Side-chain swaps in a minibinder against an OmpR/PhoB-type domain-containing protein

The target is an OmpR/PhoB-type domain-containing protein from Enterobacterales.

Target sequence: MPTEVYGFIINGCVIFNVEKRKLICYQDESADMAFSIKIVSLNDTQSRLLSFLLRNRGDDFIDKENIMESVWDDFGLSSSSQRLWQSVNDLRKKLFVVGVKNDIIINVHGAGYKIDDSQVLSLYAY

Starting minibinder sequence: QIEIEYKNSEYIKEIEEVIEEAIGNPVKDNVKEIIKYVLKFLKKLKLSKEDKREAIMQVLRILFNHFDLDHDIKVKV

Here is the predicted structure of the unmutated complex.
């Protein structure tokens, strides 16, 4: 049965499932013959924000006005630089908790954000 | 956007069959038992470290399409 799953792999070890709004990482605890699966949930805005950043992981940077428009304004929500900053900070915490030890979201002072593209792969389901 | 197709290897098809069998099992509502069953299967394949990581990522992708899981899971094989 074909399914469309739009998601990303981060650092080769973390799955971001956009539709389910989950960050998922496994840990192989071979000493105990055990596997741990860590799951961190995102809210709607957080999932849209992370998805937007990762889809636009490109050359220079992702403009903050475009982020606020696509993640908040287009969904009828009020936006601000403060809300964007807070949401990015919250995403960084969740990425760290789930297992992304490097900060992949890089500030571009006064302009927006940049993604460390080398650590991200896009996913499709057939 | 860059779209990358996962490896379409013969063991991916075997993984899908094993997951379908596990989901159809009377314990299908116990995700931990399904994960345990699949991990035991993967262990028998004696995959390289890289292939094992890829296989586990595929297992997680498929299982989370079937289940909406909210909490950490620890499984002993």
């Amino acid at each position: 049965m074909p399914t469309e799953v739009y998601g990303f792999i981060i650092n080769g070890c973390v799955i971001f499932n956009v539709e389910k709004r989950k960050l998922i990482c496994y840990q192989d605890e071979s000493a105990d013959m055990a596997f741990s699966i860590k799951i961190v949930s995102l809210n709607d805005t957080q999932s849209r924000l992370l998805s937007f950043l990762l889809r636009n992981r490109g050359d220079d940077f992702i403009d903050k006005e475009n982020i606020m428009e696509s993640v908040w304004d287009d969904f009828g929500l009020s936006s601000s630089s403060q809300r964007l900053w807070q949401s990015v900070n919250d995403l960084r915490k969740k990425l760290f908790v789930v297992g992304v030890k490097n900060d992949i979201i890089i500030n571009v002072h006064g302009a927006g954000y940049k993604i460390d593209d080398s650590q991200v792969l896009s996913l499709y389901a057939y | 956007q860059i779209e990358i197709e996962y490896k379409n290897s013969e063991y991916i098809k075997e993984i899908e069959e094993v997951i379908e069998e596990a989901i159809g099992n009377p314990v299908k509502d116990n995700v931990k038992e399904i994960i345990k069953y699949v991990l035991k299967f993967l262990k028998k394949l004696k995959l390289s470290k890289e292939d094992k990581r890829e296989a586990i990522m595929q297992v997680l992708r498929i299982l989370f399409n079937h289940f909406d899981l909210d909490h950490d899971i620890k499984v002993k094989v």

All structures and binding outcomes described here come from a prediction model, and none has been measured.

The first mutant, I2T, has a neutral influence on predicted binding. In the binder's first strand, Ile2 only grazes the target's Arg57 and Ser122, and the smaller, more polar threonine grazes Arg57 alone. Binder Lys43 also loses contact with target Met33. Position 2 seems to contribute little in this pose, and the starting design remains the parent sequence, the best so far and the basis for the next mutant.

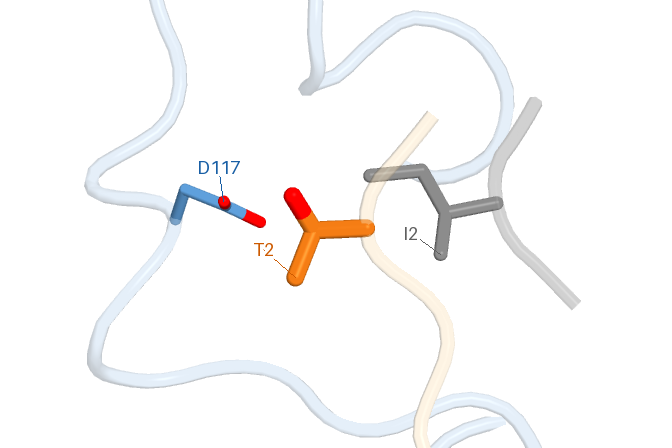
I2T near target Asp117, with the old binder laid onto the new pose, the old side chain in gray, the new one in orange and the target in blue. These views use one predicted model apiece and draw its polar contacts as dashes; the text follows the consensus of the predictions, so the two can differ.

With L39V, N65Q and K74F, the complex is predicted to form less readily. In the parent, Leu39 of the second helix rests against target Phe35, while the binder's Asn65 and Lys74 make only glancing contacts. The mutant cannot be placed reliably on the target. A shorter valine may fail to reach Phe35, but the swaps cannot be judged separately, and none is kept.

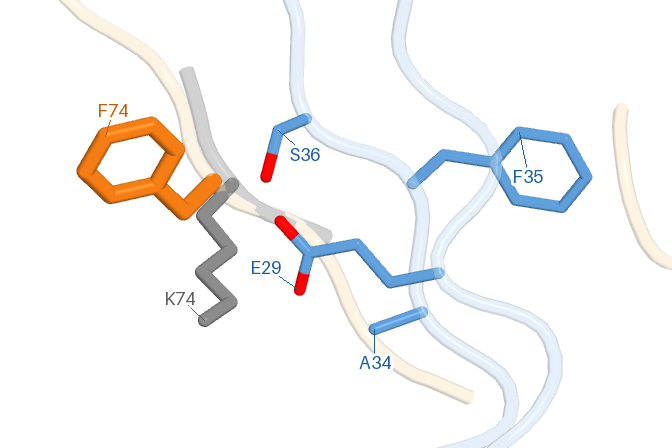
K74F, laid onto the earlier design's pose, with target Glu29, Ala34, Phe35 and Ser36.

The combination of F64L, L69R and D72F greatly hurts predicted binding. Binder Phe64, in the third helix, lies against the target's Ile24 and Ile39. In the following loop, Leu69 has little contact, while Asp72 leans on target Lys38 and hydrogen bonds to the backbone of Ile39. No dependable pose emerges, plausibly because an aromatic contact and a polar anchor are changed together. The parent stands.

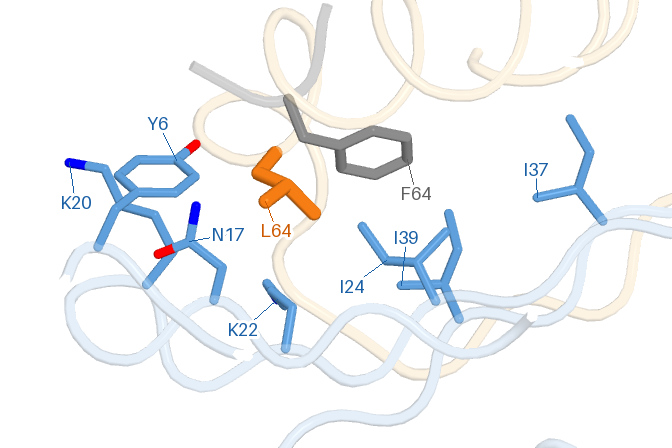
F64L among target Asn17, Lys20, Lys22, Ile24, Ile37 and Ile39.

By the model's reckoning, the mutant with E5R, D70P and K74R is a far weaker binder than the parent sequence. The binder's loop residues Glu5 and Asp70 originally meet target Tyr126 and Lys22, respectively, the latter through a salt bridge. Proline cannot form that bridge and restricts the backbone, which could explain the loss. The mutant's placement is too uncertain to confirm this, and the swaps are dropped.

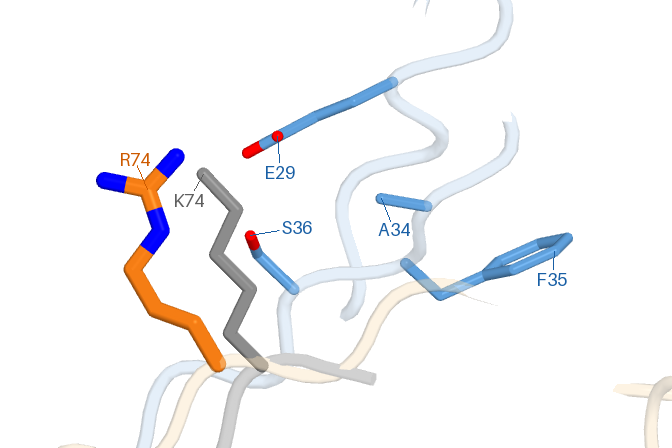
K74R, laid onto the earlier design's pose, beside target Glu29, Ala34, Phe35 and Ser36.

Introducing E5Q, L60Y and N65K disfavors binding in the prediction. Leu60, in the binder's third helix, sits against target Tyr26 and Ile37, where a bulkier tyrosine with a polar hydroxyl may not fit. That is only an inference, since the model settles on no clear arrangement and the other swaps could also matter. The parent is unchanged.

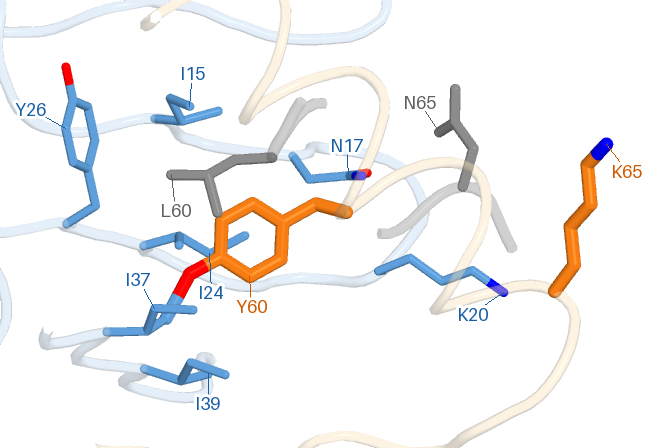
L60Y and N65K with target Ile15, Asn17, Lys20, Ile24, Tyr26 and Ile37.

After E5G alone, the modelled complex forms about as readily as before. Binder Glu5 lies against target Tyr126, whereas glycine, with no side chain, only skims Tyr124 and Tyr126. The glutamate contact appears dispensable at this stage, but removing it brings no gain, so Glu5 stays.

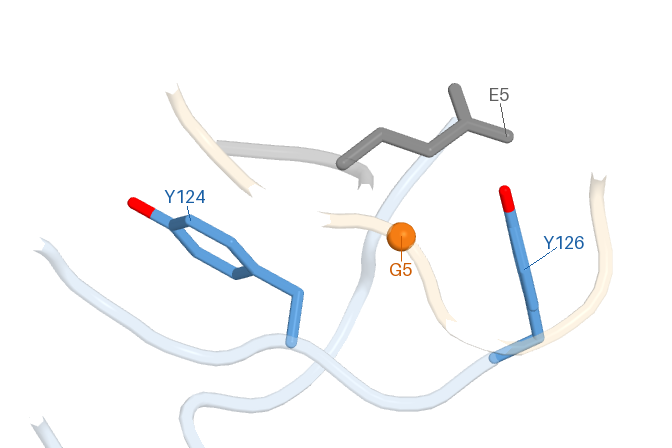
E5G beside target Tyr124 and Tyr126.

The single swap M57L helps predicted binding. Met57, in the binder's third helix, contacts a hydrophobic patch made of the target's Ile9, Cys13, Ile15 and Tyr26, while leucine settles against Ile9 and Ile15. Broader contact therefore does not explain the gain. Leucine is branched and less flexible than methionine, so it may suit the patch at a smaller cost in freedom of movement. M57L enters the parent sequence.

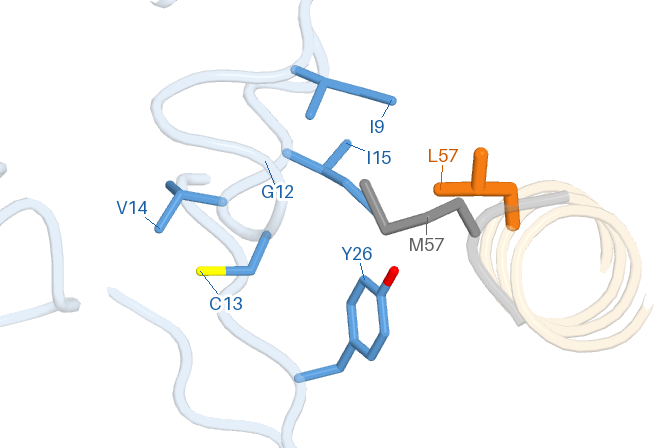
M57L with target Ile9, Gly12, Cys13, Val14, Ile15 and Tyr26.

The mutant carrying E3V, R53H and H71K is expected to be a stronger binder than its parent. In the binder's third helix, Arg53 only brushes the target, but His53 hydrogen bonds to the target's Gly12 backbone and to Tyr26, and nestles against Cys13 and Tyr26. In the first strand, Val3 meets target Tyr126, where Glu3 has no lasting contact in this parent. Binder position 71 stays peripheral.

Elsewhere, binder Leu57 gains target Cys13 and Tyr26, while target Lys22 loses its contacts with binder Phe64 and Asp68. The compact histidine ring looks well matched to a site offering both packing and hydrogen bonds, although valine may share the credit. All three swaps are carried forward.

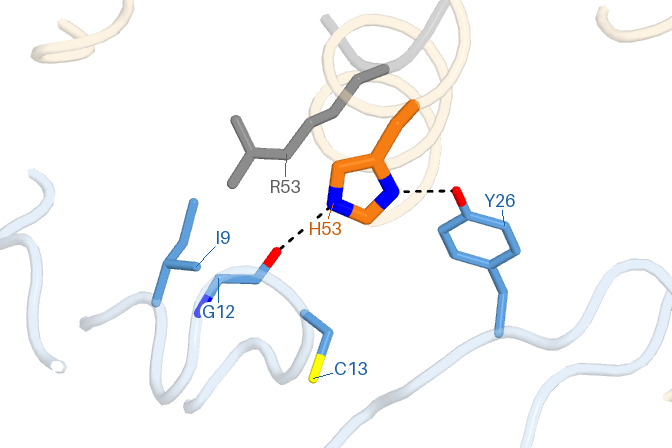
R53H with target Ile9, Gly12, Cys13 and Tyr26.

Together, Q1H, K52R and V77L have a neutral influence on computed binding. Binder Arg52 keeps the lysine's salt bridge to target Asp28, and Leu77 keeps the valine's backbone hydrogen bond to target Met33 and its packing with Met33 and Phe35. Binder His1 hardly engages, and Lys74 loses its bridge to target Glu29. The swaps seem mostly to reproduce existing chemistry, and they are not adopted.

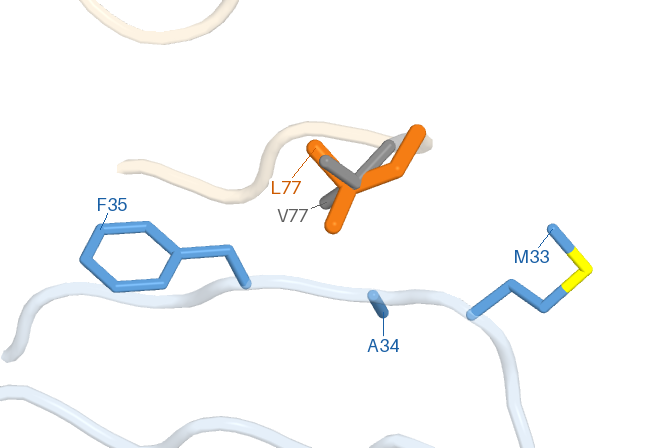
V77L alongside target Met33, Ala34 and Phe35.

With Y6G and K74R, the complex is predicted to form more readily. Lys74, in the binder's second strand, forms a salt bridge with target Glu29. Arginine, with its broader charged group, reaches both Glu29 and Asp32 and stays against target Ala34. Removing the binder's Tyr6 side chain gives up a contact with target Ile9, but binder Ile4 takes that up, and Ile2 gains the target's Tyr6 and Leu123. Binder Lys52 loses its bridge to target Asp28.

Better charge pairing and a resettled first strand could both contribute. K74R also appeared in an earlier, much poorer mutant, which suggests that its companions or its background mattered there. Both swaps join the parent sequence.

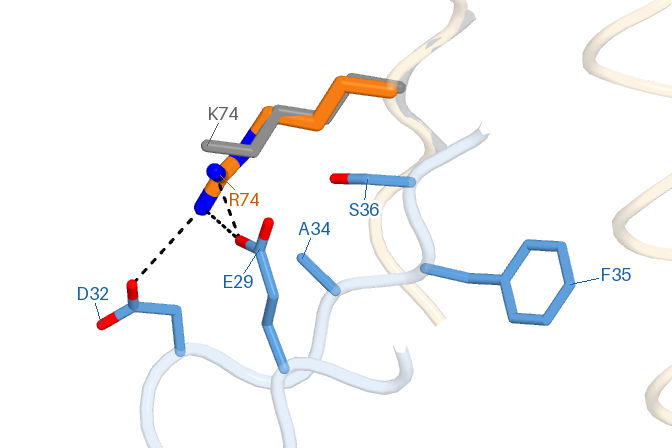
K74R with target Glu29, Asp32, Ala34, Phe35 and Ser36.

On its own, N65R hurts predicted binding. Asn65, in the binder's third helix, makes a backbone hydrogen bond to target Lys20, whereas arginine lies against target Tyr6. Binder Glu5 also loses target Leu121, though Lys52 regains its salt bridge. A long, positively charged side chain may be unwelcome so near Lys20. Asn65 is retained.

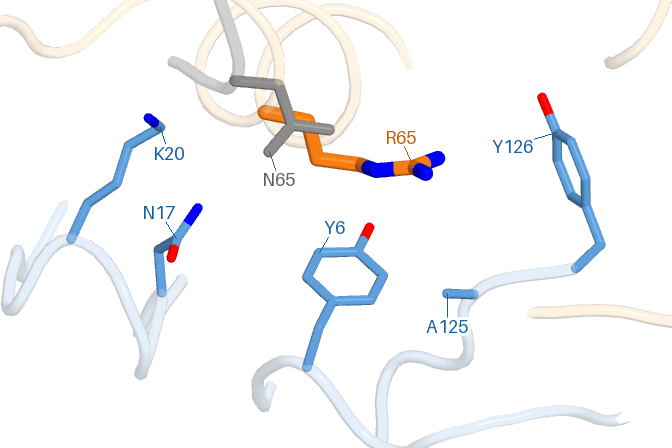
N65R with target Tyr6, Asn17, Lys20, Ala125 and Tyr126.

The model rates the mutant with I2L, D70Y and V75F a weaker binder than the parent. Binder Leu2 keeps the isoleucine's contacts with target Tyr6 and Ala125 but loses Leu123. Binder Tyr70 trades the salt bridge to target Lys22 for a faint contact. Binder Phe75 preserves the backbone pairing with target Phe35 and adds packing against it, apparently too little to offset the losses. None of the swaps is kept.

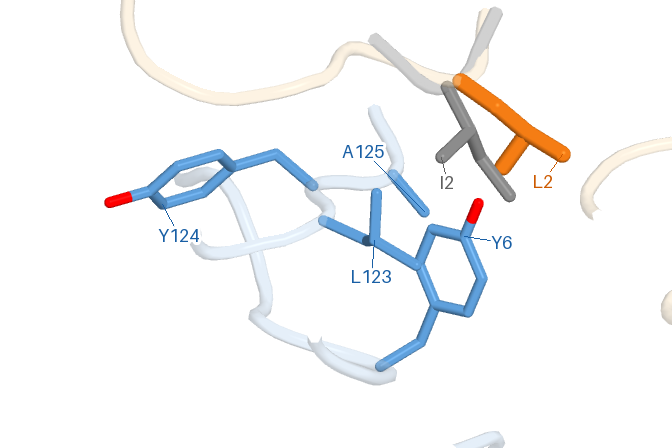
I2L with target Tyr6, Leu123, Tyr124 and Ala125.

K71I, in the loop before the binder's second strand, strongly disfavors predicted binding. Lys71 scarcely reaches target Ile39, yet with isoleucine the model finds no trustworthy pose. The contacts do not explain so large an effect. The loop may need a polar residue here, since it accommodates both histidine and lysine. Lys71 stays.

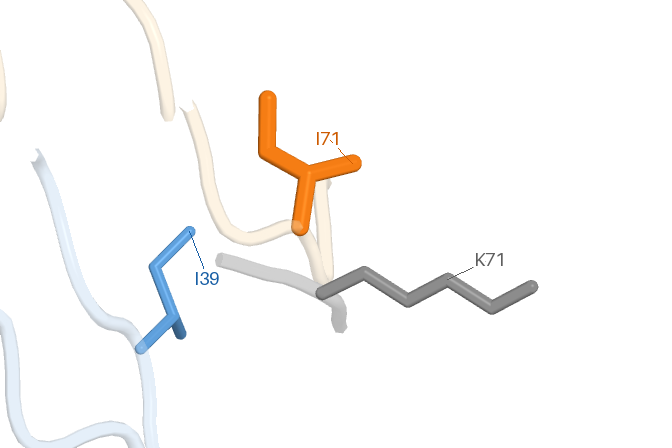
K71I near target Ile39.

After V38M, E54D and L60V, the computed complex forms more readily. Binder positions 38 and 54 have no consistent target contact before or after. Val60 retains the leucine's contacts with target Ile15, Tyr26 and Ile37 and adds Phe35. Nearby, binder Arg61 gains target Tyr6, Phe64 exchanges target Ile37 for Lys20, and Asn65 loses its hydrogen bond, which is evidently not essential.

A smaller residue at position 60 may let the helix seat more closely, in keeping with the poorer result for the mutant containing tyrosine there. Indirect effects of the other swaps remain possible, and all three pass into the parent sequence.

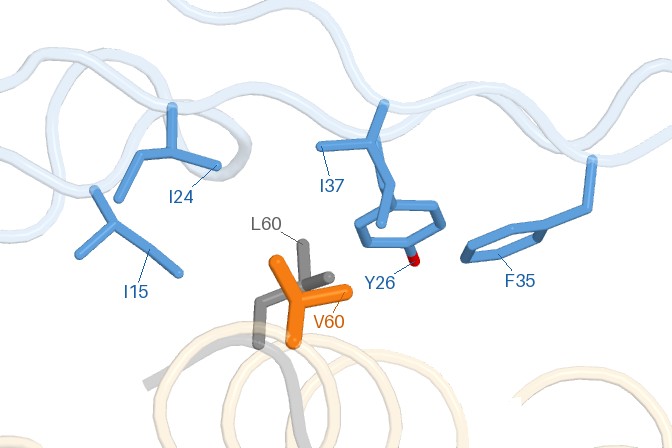
L60V among target Ile15, Ile24, Tyr26, Phe35 and Ile37.

Pairing F64S with N65R hurts modelled binding. The ring of binder Phe64 spans the target's Asn17, Lys20, Lys22, Ile24 and Ile39, a surface that the small, polar serine hardly reaches. Binder Arg65 again meets target Tyr6, and although Arg61 gains contacts, Ile2 loses target Leu123, Tyr124 and Ala125. Losing the ring probably matters, but N65R is unfavorable even alone. The parent is retained.

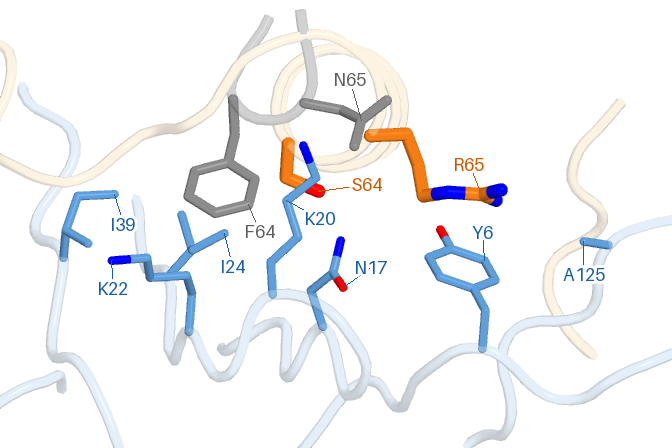
F64S and N65R with target Tyr6, Asn17, Lys20, Lys22, Ile24 and Ile39.

The mutant combining N65R, V75I and V77L is predicted to be a weaker binder than the parent sequence. Binder positions 75 and 77 keep their backbone pairing, Leu77 spreads across target Met33, Ala34 and Phe35, and Arg65 makes a backbone hydrogen bond to target Lys20. However, binder Lys7, Leu57 and Val60 lose target Leu121, Ile9 and Phe35, respectively. N65R is a likely contributor given its effect alone, and the swaps are discarded.

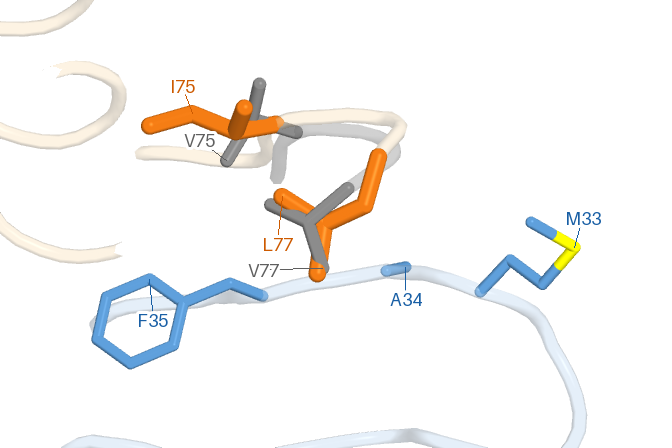
V77L and V75I alongside target Met33, Ala34 and Phe35.

The best design overall carries E3V, Y6G, V38M, R53H, E54D, M57L, L60V, H71K and K74R. It is predicted to bind far better than the starting design, and its interface is modelled with confidence.

Final sequence: QIVIEGKNSEYIKEIEEVIEEAIGNPVKDNVKEIIKYMLKFLKKLKLSKEDKHDAILQVVRILFNHFDLDKDIRVKV

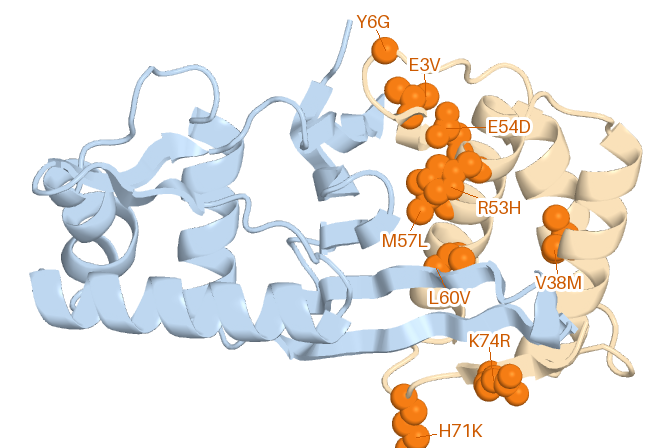
The whole final complex, with the target in pale blue, the binder in pale orange and the side chains that differ from the start as orange spheres.

The predictions favor a binder that pairs its backbone with two target strands and lays a helix over the hydrophobic surface around target Ile15, Tyr26, Phe35 and Ile37. Binder residues 1, 3 and 5 pair with target Tyr126, Tyr124 and Ser122, supported by the binder's hydrophobic Ile2, Val3 and Ile4. Binder residues 73, 75 and 77 pair with target Ile37, Phe35 and Met33.

Along the binder's helix, the favored designs have aliphatic side chains at 56, 57 and 60, with leucine preferred to methionine at 57 and a compact valine at 60. These are flanked by a hydrogen-bonding histidine at 53 and an aromatic ring at 64. At the edges, the predictions favor complementary charge, with binder Arg74 facing target Glu29 and Asp32, and the binder's aspartates at 68, 70 and 72 retained near target lysines.

The clearest things to avoid in the binder are arginine at 65 and isoleucine at 71, each predicted to weaken binding on its own. Evidence from combined swaps also argues, less firmly, against other long side chains at 65, a bulky ring at 60, a smaller residue at 64 and replacing Asp70 or Asp72. Mutants with larger side chains at 75 or 77 show no predicted benefit, so backbone pairing appears to be what matters most there.